Biochemist: The target is a Cyclin N-terminal domain-containing protein from Araneidae.

Target sequence: MEETYADNVPIETNSDHYGFVSANITMGETYADEVPNEINHDHYRFAYDIVEKVLEIRGELNPNVPRNLPEPSNYLFTEEHASIVKSLLEKDTTYLLLMIHKLANGVYDSENYLTCRDFFVRKWKKRAYTEKSFISACASIAYVAAHFTQVNYQCGALDDVVVLIACWIGDILKRGTIDHSCW

Starting minibinder: QDEAEKLYKKILKFMKKFLEKLFKNNPNETAEERFKKFFREFKKNFPDFPIDPDELFKAWDEFAKEFAKKSGISEDEVLELLDEFHDENFDN

Predicted complex (target, then binder):
Amino acid sequence: MEETYADNVPIETNSDHYGFVSANITMGETYADEVPNEINHDHYRFAYDIVEKVLEIRGELNPNVPRNLPEPSNYLFTEEHASIVKSLLEKDTTYLLLMIHKLANGVYDSENYLTCRDFFVRKWKKRAYTEKSFISACASIAYVAAHFTQVNYQCGALDDVVVLIACWIGDILKRGTIDHSCW
Amino acid sequence: QDEAEKLYKKILKFMKKFLEKLFKNNPNETAEERFKKFFREFKKNFPDFPIDPDELFKAWDEFAKEFAKKSGISEDEVLELLDEFHDENFDN
């Protein structure tokens, strides 16, 4: 009953720079332990898939981590959704980096992650809903979480952003403003 | 290394020339109008994005300082202008 997952990220020596970046999205061993009972599992899976796509585009996704999430019955993350995420990051990485740079003020801790997160959440909630705008907002916030995690793995940003997006989907659906066929 | 520094220096030269032009030729424009003109012209002259993040942050910090000084606004207000400019281009 022993396993040791030492987070032994080797300190890079000055003689060995391969441009390798490793960041792990940590999901529970079972989805029951990772998904709060009040959060719809399909919404959680969709949020997870957005965050995973952002990490993949950033070159930070660890492909060796097994996924124990159930197959979704609704709200599938499609190639069209992935294309929206890719397009957003191609257009906006400079903007996102600059905003994070100034809002974090050089300190990439949980408090400043929440400051950045809340800035982008408030900004996007003022917009009229479209599927494209929502996916773009999710990608932006996931990018913030990914960037903070790259600098400070223990800030908790990736776990927070998956739950945030999942809850956001639920809130939008409760308002009856989304055509169910879009999800 | 040398390519990132070369791009940074080209950006600084552009910023100095174009900021002078903007404030000379358009004395009655708002800071917002000048900001929009700057970034539209910047995108035309430097379509290769992104640059190295360290050089990007240095170039932004120099720009924001100079633009704020010439406009009589704070550097935080310059950041707000960036955010507003991004909003105008969001739906495209």

Structural biologist: Every structure and outcome here reflects a prediction model's view of the interface, not a lab measurement.

Biochemist: What happens with L79W and L82W, both in the binder's helix 4?

Structural biologist: The candidate ranks far lower than the start. The original L79 rests against target M99 and K102, and L82 against target Y95, L98 and M99. With both tryptophans, the model cannot place the binder reliably. Two large rings may crowd this patch, though neither can be blamed alone.

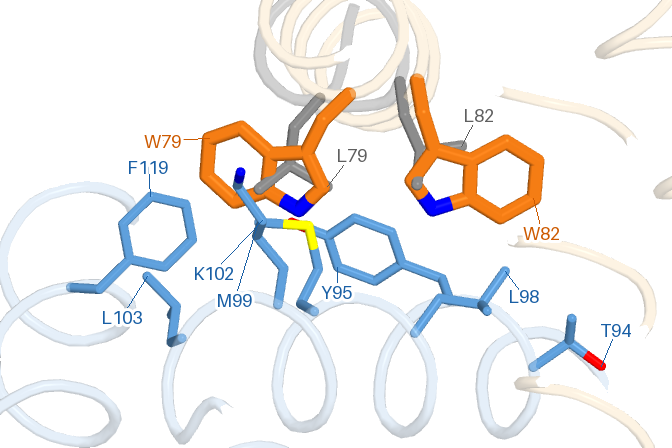
L79W and L82W near target Y95, L98, M99 and K102, with old side chains gray, new ones orange and target residues blue. Dashes in these pictures mark polar contacts in a single prediction; the discussion ignores those that don't recur across predictions.

Biochemist: And L56H, in helix 3?

Structural biologist: That swap is predicted to be very harmful. The leucine meets target L98, while the histidine version has no dependable pose. A polar ring is probably a poor partner for that hydrophobic side chain.

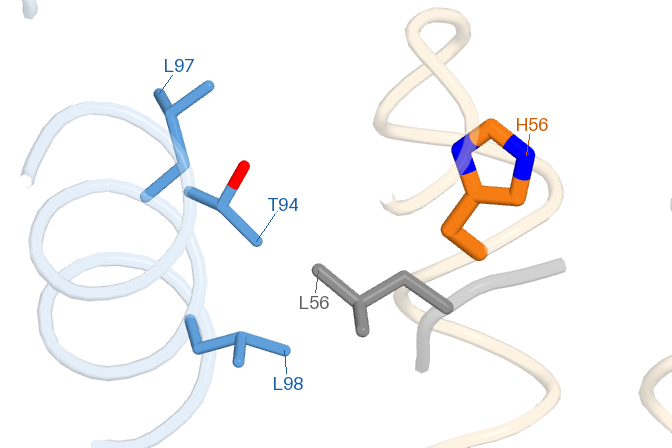
L56H beside target T94, L97 and L98.

Biochemist: How about F57L in helix 3, together with L79V?

Structural biologist: This candidate ranks lower. L57 keeps the phenylalanine's contacts with target L97 and H101 and adds L98, while V79 still reaches target M99 and K102. The salt bridge to target K102 passes from binder D61 to D76. The smaller side chains may fit less snugly, but the contacts don't clearly explain the drop.

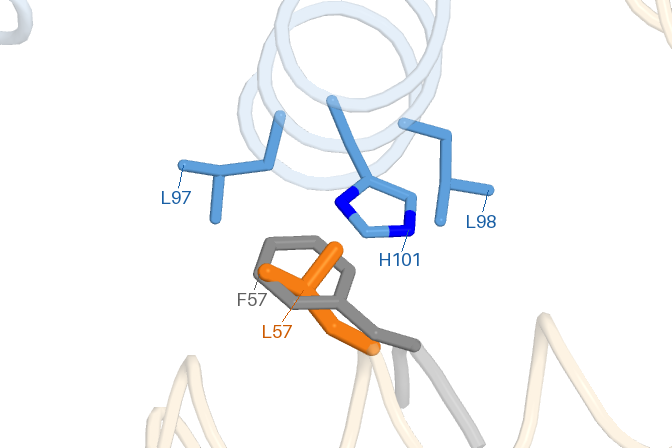
F57L with target L97, L98 and H101.

Biochemist: What do D61N in helix 3 and F90E in helix 4 do?

Structural biologist: By the model, they make the design much less likely to bind. F90 lies against target W124, R127, S133 and S136. Glutamate gives up that packing and puts a negative charge near the target's negative D92. Neutral N61 loses the salt bridge to target K102 and only grazes H101, and binder D87 loses its bridge to target R127. Any of these could contribute.

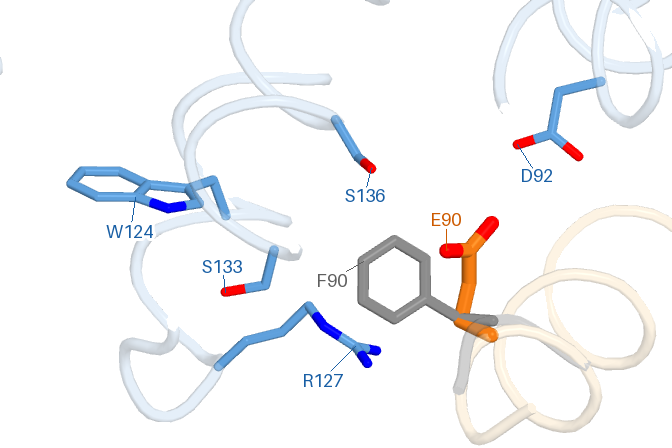
F90E among target D92, W124, R127, S133 and S136.

Biochemist: Suppose helix 4 takes L79E and D87E.

Structural biologist: The pair is predicted to be harmful. E79 still touches target K102 but loses M99, which leucine reaches. The longer E87 bridges only to target K123, where aspartate engages R127 too, and binder D61 loses its bridge to target K102. The design gains negative charge yet pairs it less well, which may explain the result.

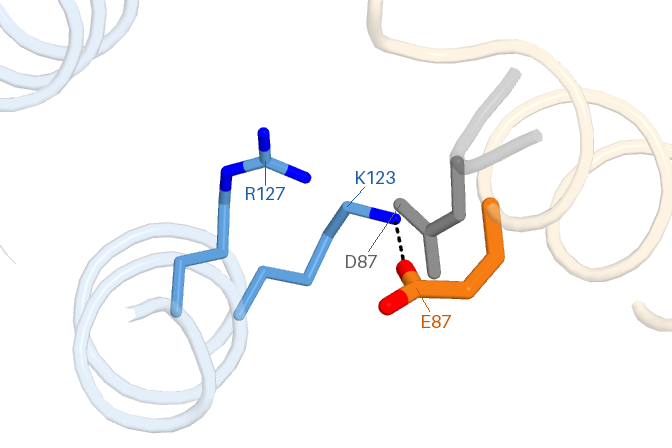
D87E with target K123 and R127.

Biochemist: Where does F57T with L82M land?

Structural biologist: It ranks lower than the start. The small threonine keeps target H101 but loses the phenylalanine's contact with L97. Methionine keeps target L98 but loses the leucine's contacts with Y95 and M99. Thinner hydrophobic packing is a plausible cause, though the two effects aren't separated.

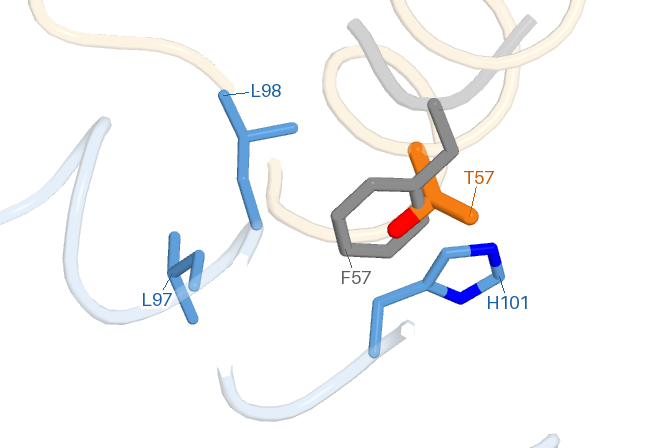
F57T next to target L97, L98 and H101.

Biochemist: And L82A alone?

Structural biologist: It is predicted to be harmless, ranking about level with the start, which remains the running best. Alanine gives up the contacts with target Y95, L98 and M99, and binder L56 also slips off L98. So the leucine's packing at 82 seems dispensable, which hints that F57T matters more in the previous pair. A residue can touch the target without being essential.

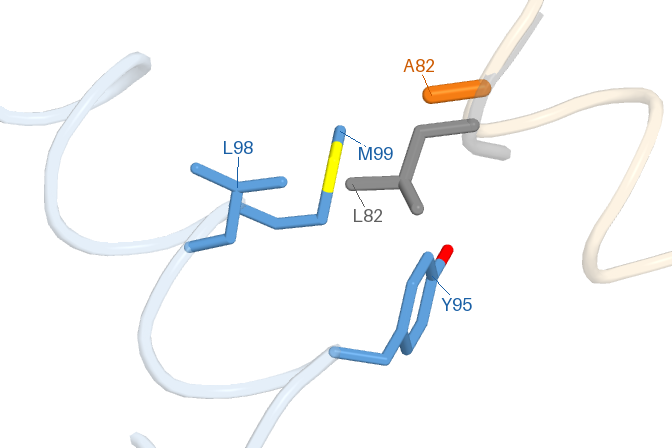
L82A facing target Y95, L98 and M99.

Biochemist: What about N89S, near the end of helix 4?

Structural biologist: This candidate ranks higher and becomes the running best, so S89 carries forward. Asparagine only brushes target K91, and serine makes no consistent contact here, so the contacts leave the gain unexplained.

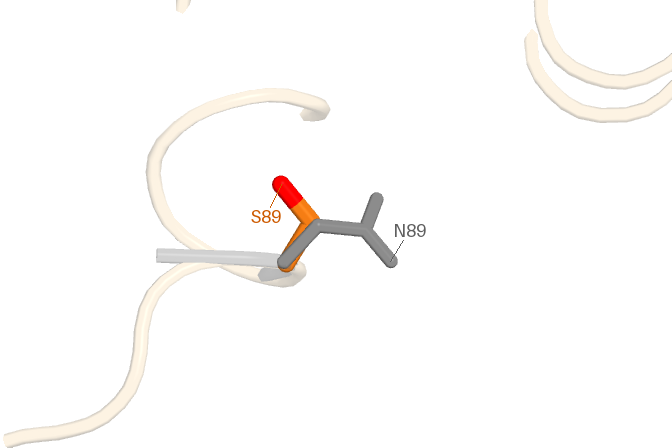
N89S, with no target residue close enough to be drawn.

Biochemist: On that background, how do L56M and L82M fare?

Structural biologist: Binding becomes much less likely, by the model. Both leucines sit against target L98, with L82 also meeting Y95 and M99, but the double methionine yields no trustworthy complex. Since 82 tolerates alanine, suspicion falls on 56, where leucine's branched shape may matter. Still, a long methionine at 82 could cause trouble that alanine doesn't.

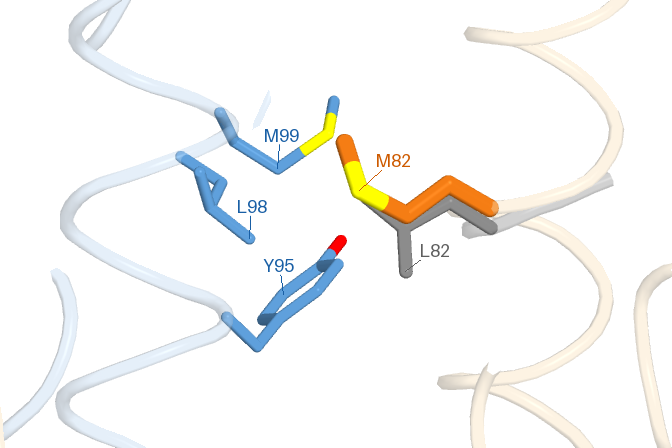
L82M alongside target Y95, L98 and M99.

Biochemist: What follows from F39P in helix 2 and F49Y in a loop?

Structural biologist: Together they rank far lower. In the running best, F39 covers target T94 and L98, while F49 just skims T94. After the swaps, the binder's placement is uncertain. Proline removes the aromatic ring and cannot donate a helical backbone hydrogen bond, making it the likelier culprit, although tyrosine isn't cleared.

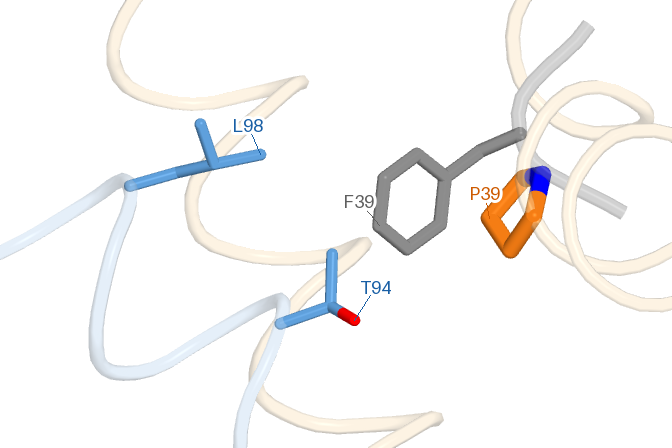
F39P laid onto the earlier design's pose, with target T94 and L98.

Biochemist: How does D87Q do by itself?

Structural biologist: It is predicted to be very harmful. Aspartate forms a salt bridge with target K123 and a backbone hydrogen bond with target R127, whereas glutamine hardly reaches either. Taken with the earlier glutamate, this suggests that the basic patch prefers a side chain that is both negative and short.

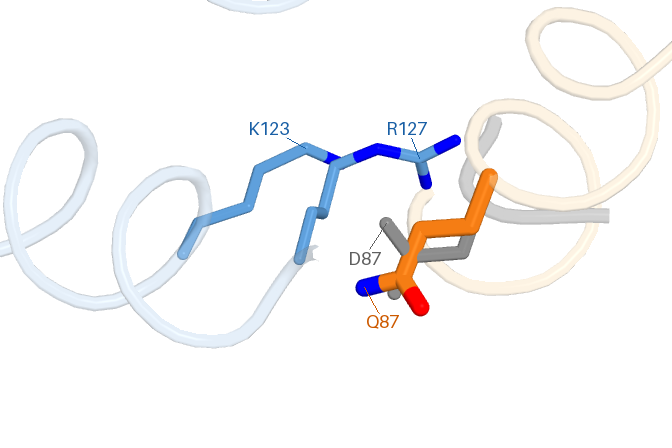
D87Q near target K123 and R127.

Biochemist: And H86R with F90Y, both in helix 4?

Structural biologist: That candidate ranks far below the running best. H86 hydrogen-bonds to target D92 and K123 and nestles against Y95 and W124. F90 fits against target W124, R127, K132, S133 and S136. With the swaps, no convincing pose emerges. Arginine may be too long or too positive beside K123, and tyrosine's hydroxyl may not fit, but either explanation is an inference.

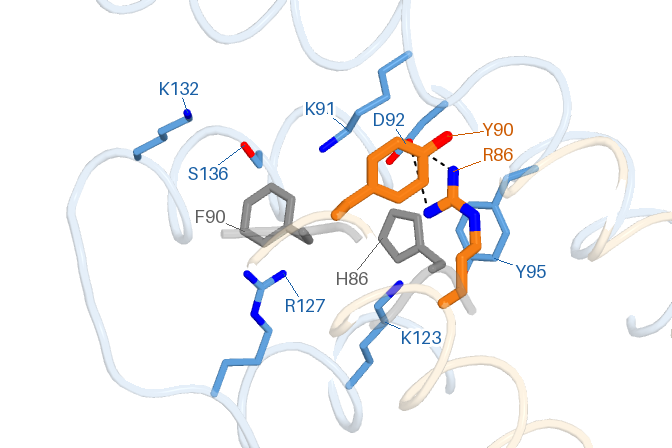
H86R and F90Y amid target D92, Y95, K123, R127, K132 and S136.

Biochemist: What of E75Y and D83Y, in the same helix?

Structural biologist: The model finds this candidate much less likely to bind. E75 has no lasting target contact, but D83 hydrogen-bonds to target Y95, touches F119 and forms a salt bridge with K123. The two tyrosines leave the binder without a reliable position. Replacing that small, well-connected acid with a neutral ring is the more obvious suspect.

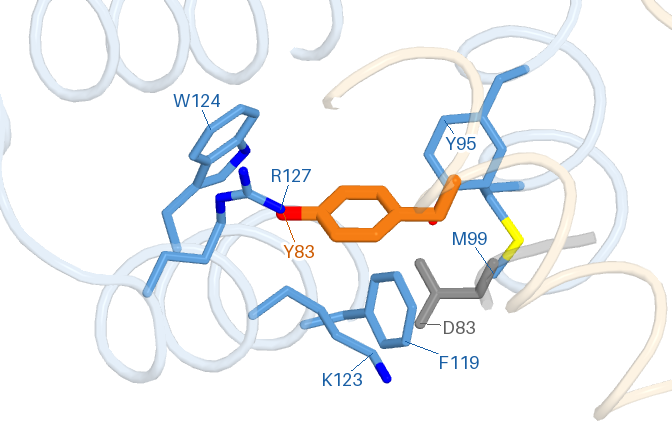
D83Y with target Y95, M99, F119 and K123.

Biochemist: Then L56E with D83E?

Structural biologist: These swaps are predicted to be very harmful. L56's packing on target L98 and D83's links to target Y95, F119 and K123 give way to an unresolved interface. Glutamate keeps the charge at 83 but may overreach, while at 56 it puts a charge beside a hydrophobic partner. The latter fits the histidine result, though this pair isolates neither swap.

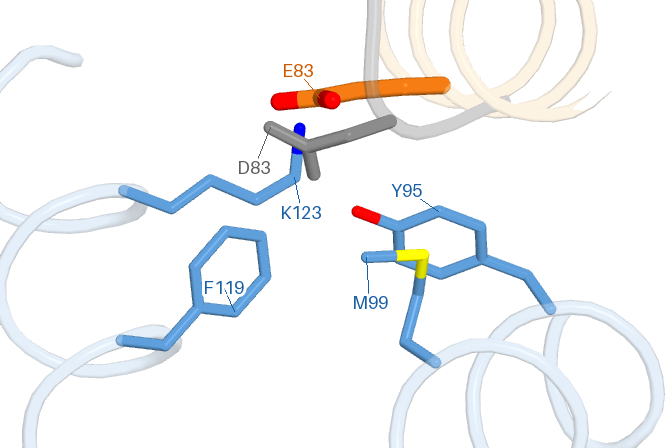
D83E beside target Y95, M99, F119 and K123.

Biochemist: How do K10Q in helix 1 and L79Y turn out?

Structural biologist: They rank higher, and both join S89 in the running best. Position 10 has no steady hold on the target before or after. Y79 keeps the leucine's contact with target K102 but not M99. Binder D61 also loses its bridge to K102, and D83 its contact with target F119. A ring may lie well along lysine's hydrocarbon stem, but the contacts don't account for the gain, and neither swap can claim it alone. It does show that 79 can accept an aromatic residue, despite the double tryptophan result.

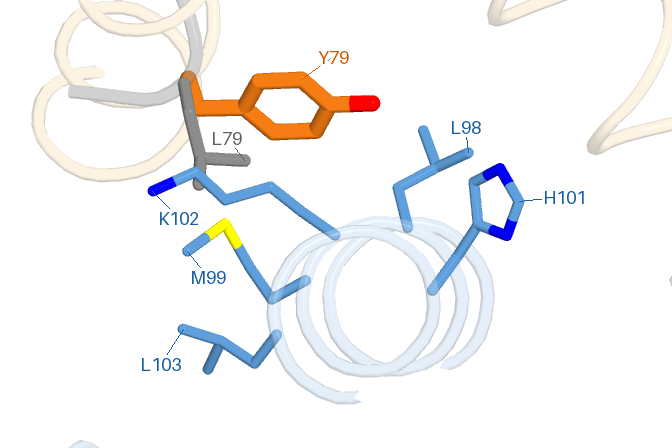
L79Y near target L98, M99, H101 and K102.

Biochemist: What happens with F14I in helix 1 and H86Q?

Structural biologist: The pair is predicted to be helpful and is carried forward. Neither residue at 14 consistently touches the target. Q86 preserves histidine's hydrogen bonds to target D92 and K123 and its packing against D92 and Y95, but no longer packs against K123 or W124. Binder K43 also gains a contact with target T94. Glutamine's neutral amide can both donate and accept hydrogen bonds, which may suit a spot between an acid and a base, though F14I could contribute through the binder's own fold.

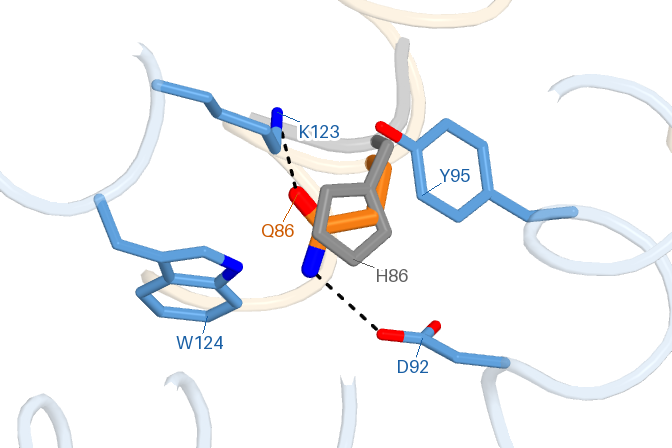
H86Q among target D92, Y95, K123 and W124.

Biochemist: Which design is best overall?

Structural biologist: The one carrying K10Q, F14I, L79Y, H86Q and N89S. It ranks far higher than the start, and its interface is predicted with confidence.

Final sequence: QDEAEKLYKQILKIMKKFLEKLFKNNPNETAEERFKKFFREFKKNFPDFPIDPDELFKAWDEFAKEFAKKSGISEDEVYELLDEFQDESFDN

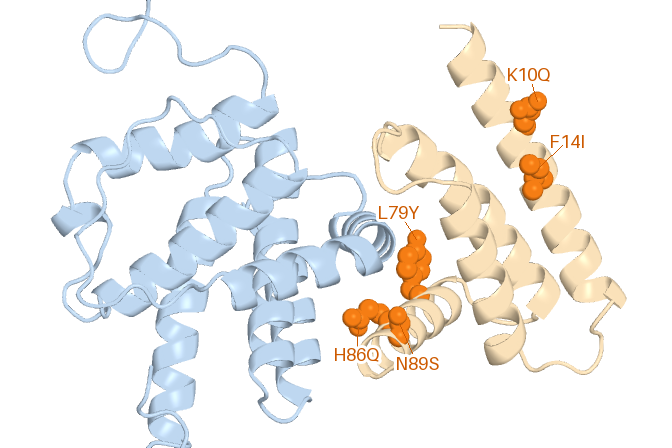
The whole final complex, with the target pale blue, the binder pale orange and side chains that differ from the start as orange spheres.

Biochemist: So what does this target want from a binder?

Structural biologist: The predictions favor hydrophobic cover around target L97 and L98, supplied by binder F39, L56, F57 and W60. Leucine at 56 has the most direct support, and phenylalanine appears preferable to smaller residues at 57. Nearby, 82 can shrink to alanine, and 79 accommodates tyrosine against target K102.

Along helix 4, they favor short acids at 83 and 87 for target K123, with D87 also engaging R127. They also favor glutamine or histidine at 86, between target D92 and K123, serine over asparagine at 89, and phenylalanine at 90 against the patch around target W124.

They argue against polar residues at 56 and against neutralizing 87. With less certainty, because those swaps come in pairs, they also disfavor proline at 39, methionine at 56, tryptophans at both 79 and 82, larger residues at 83, arginine at 86, and glutamate or tyrosine at 90.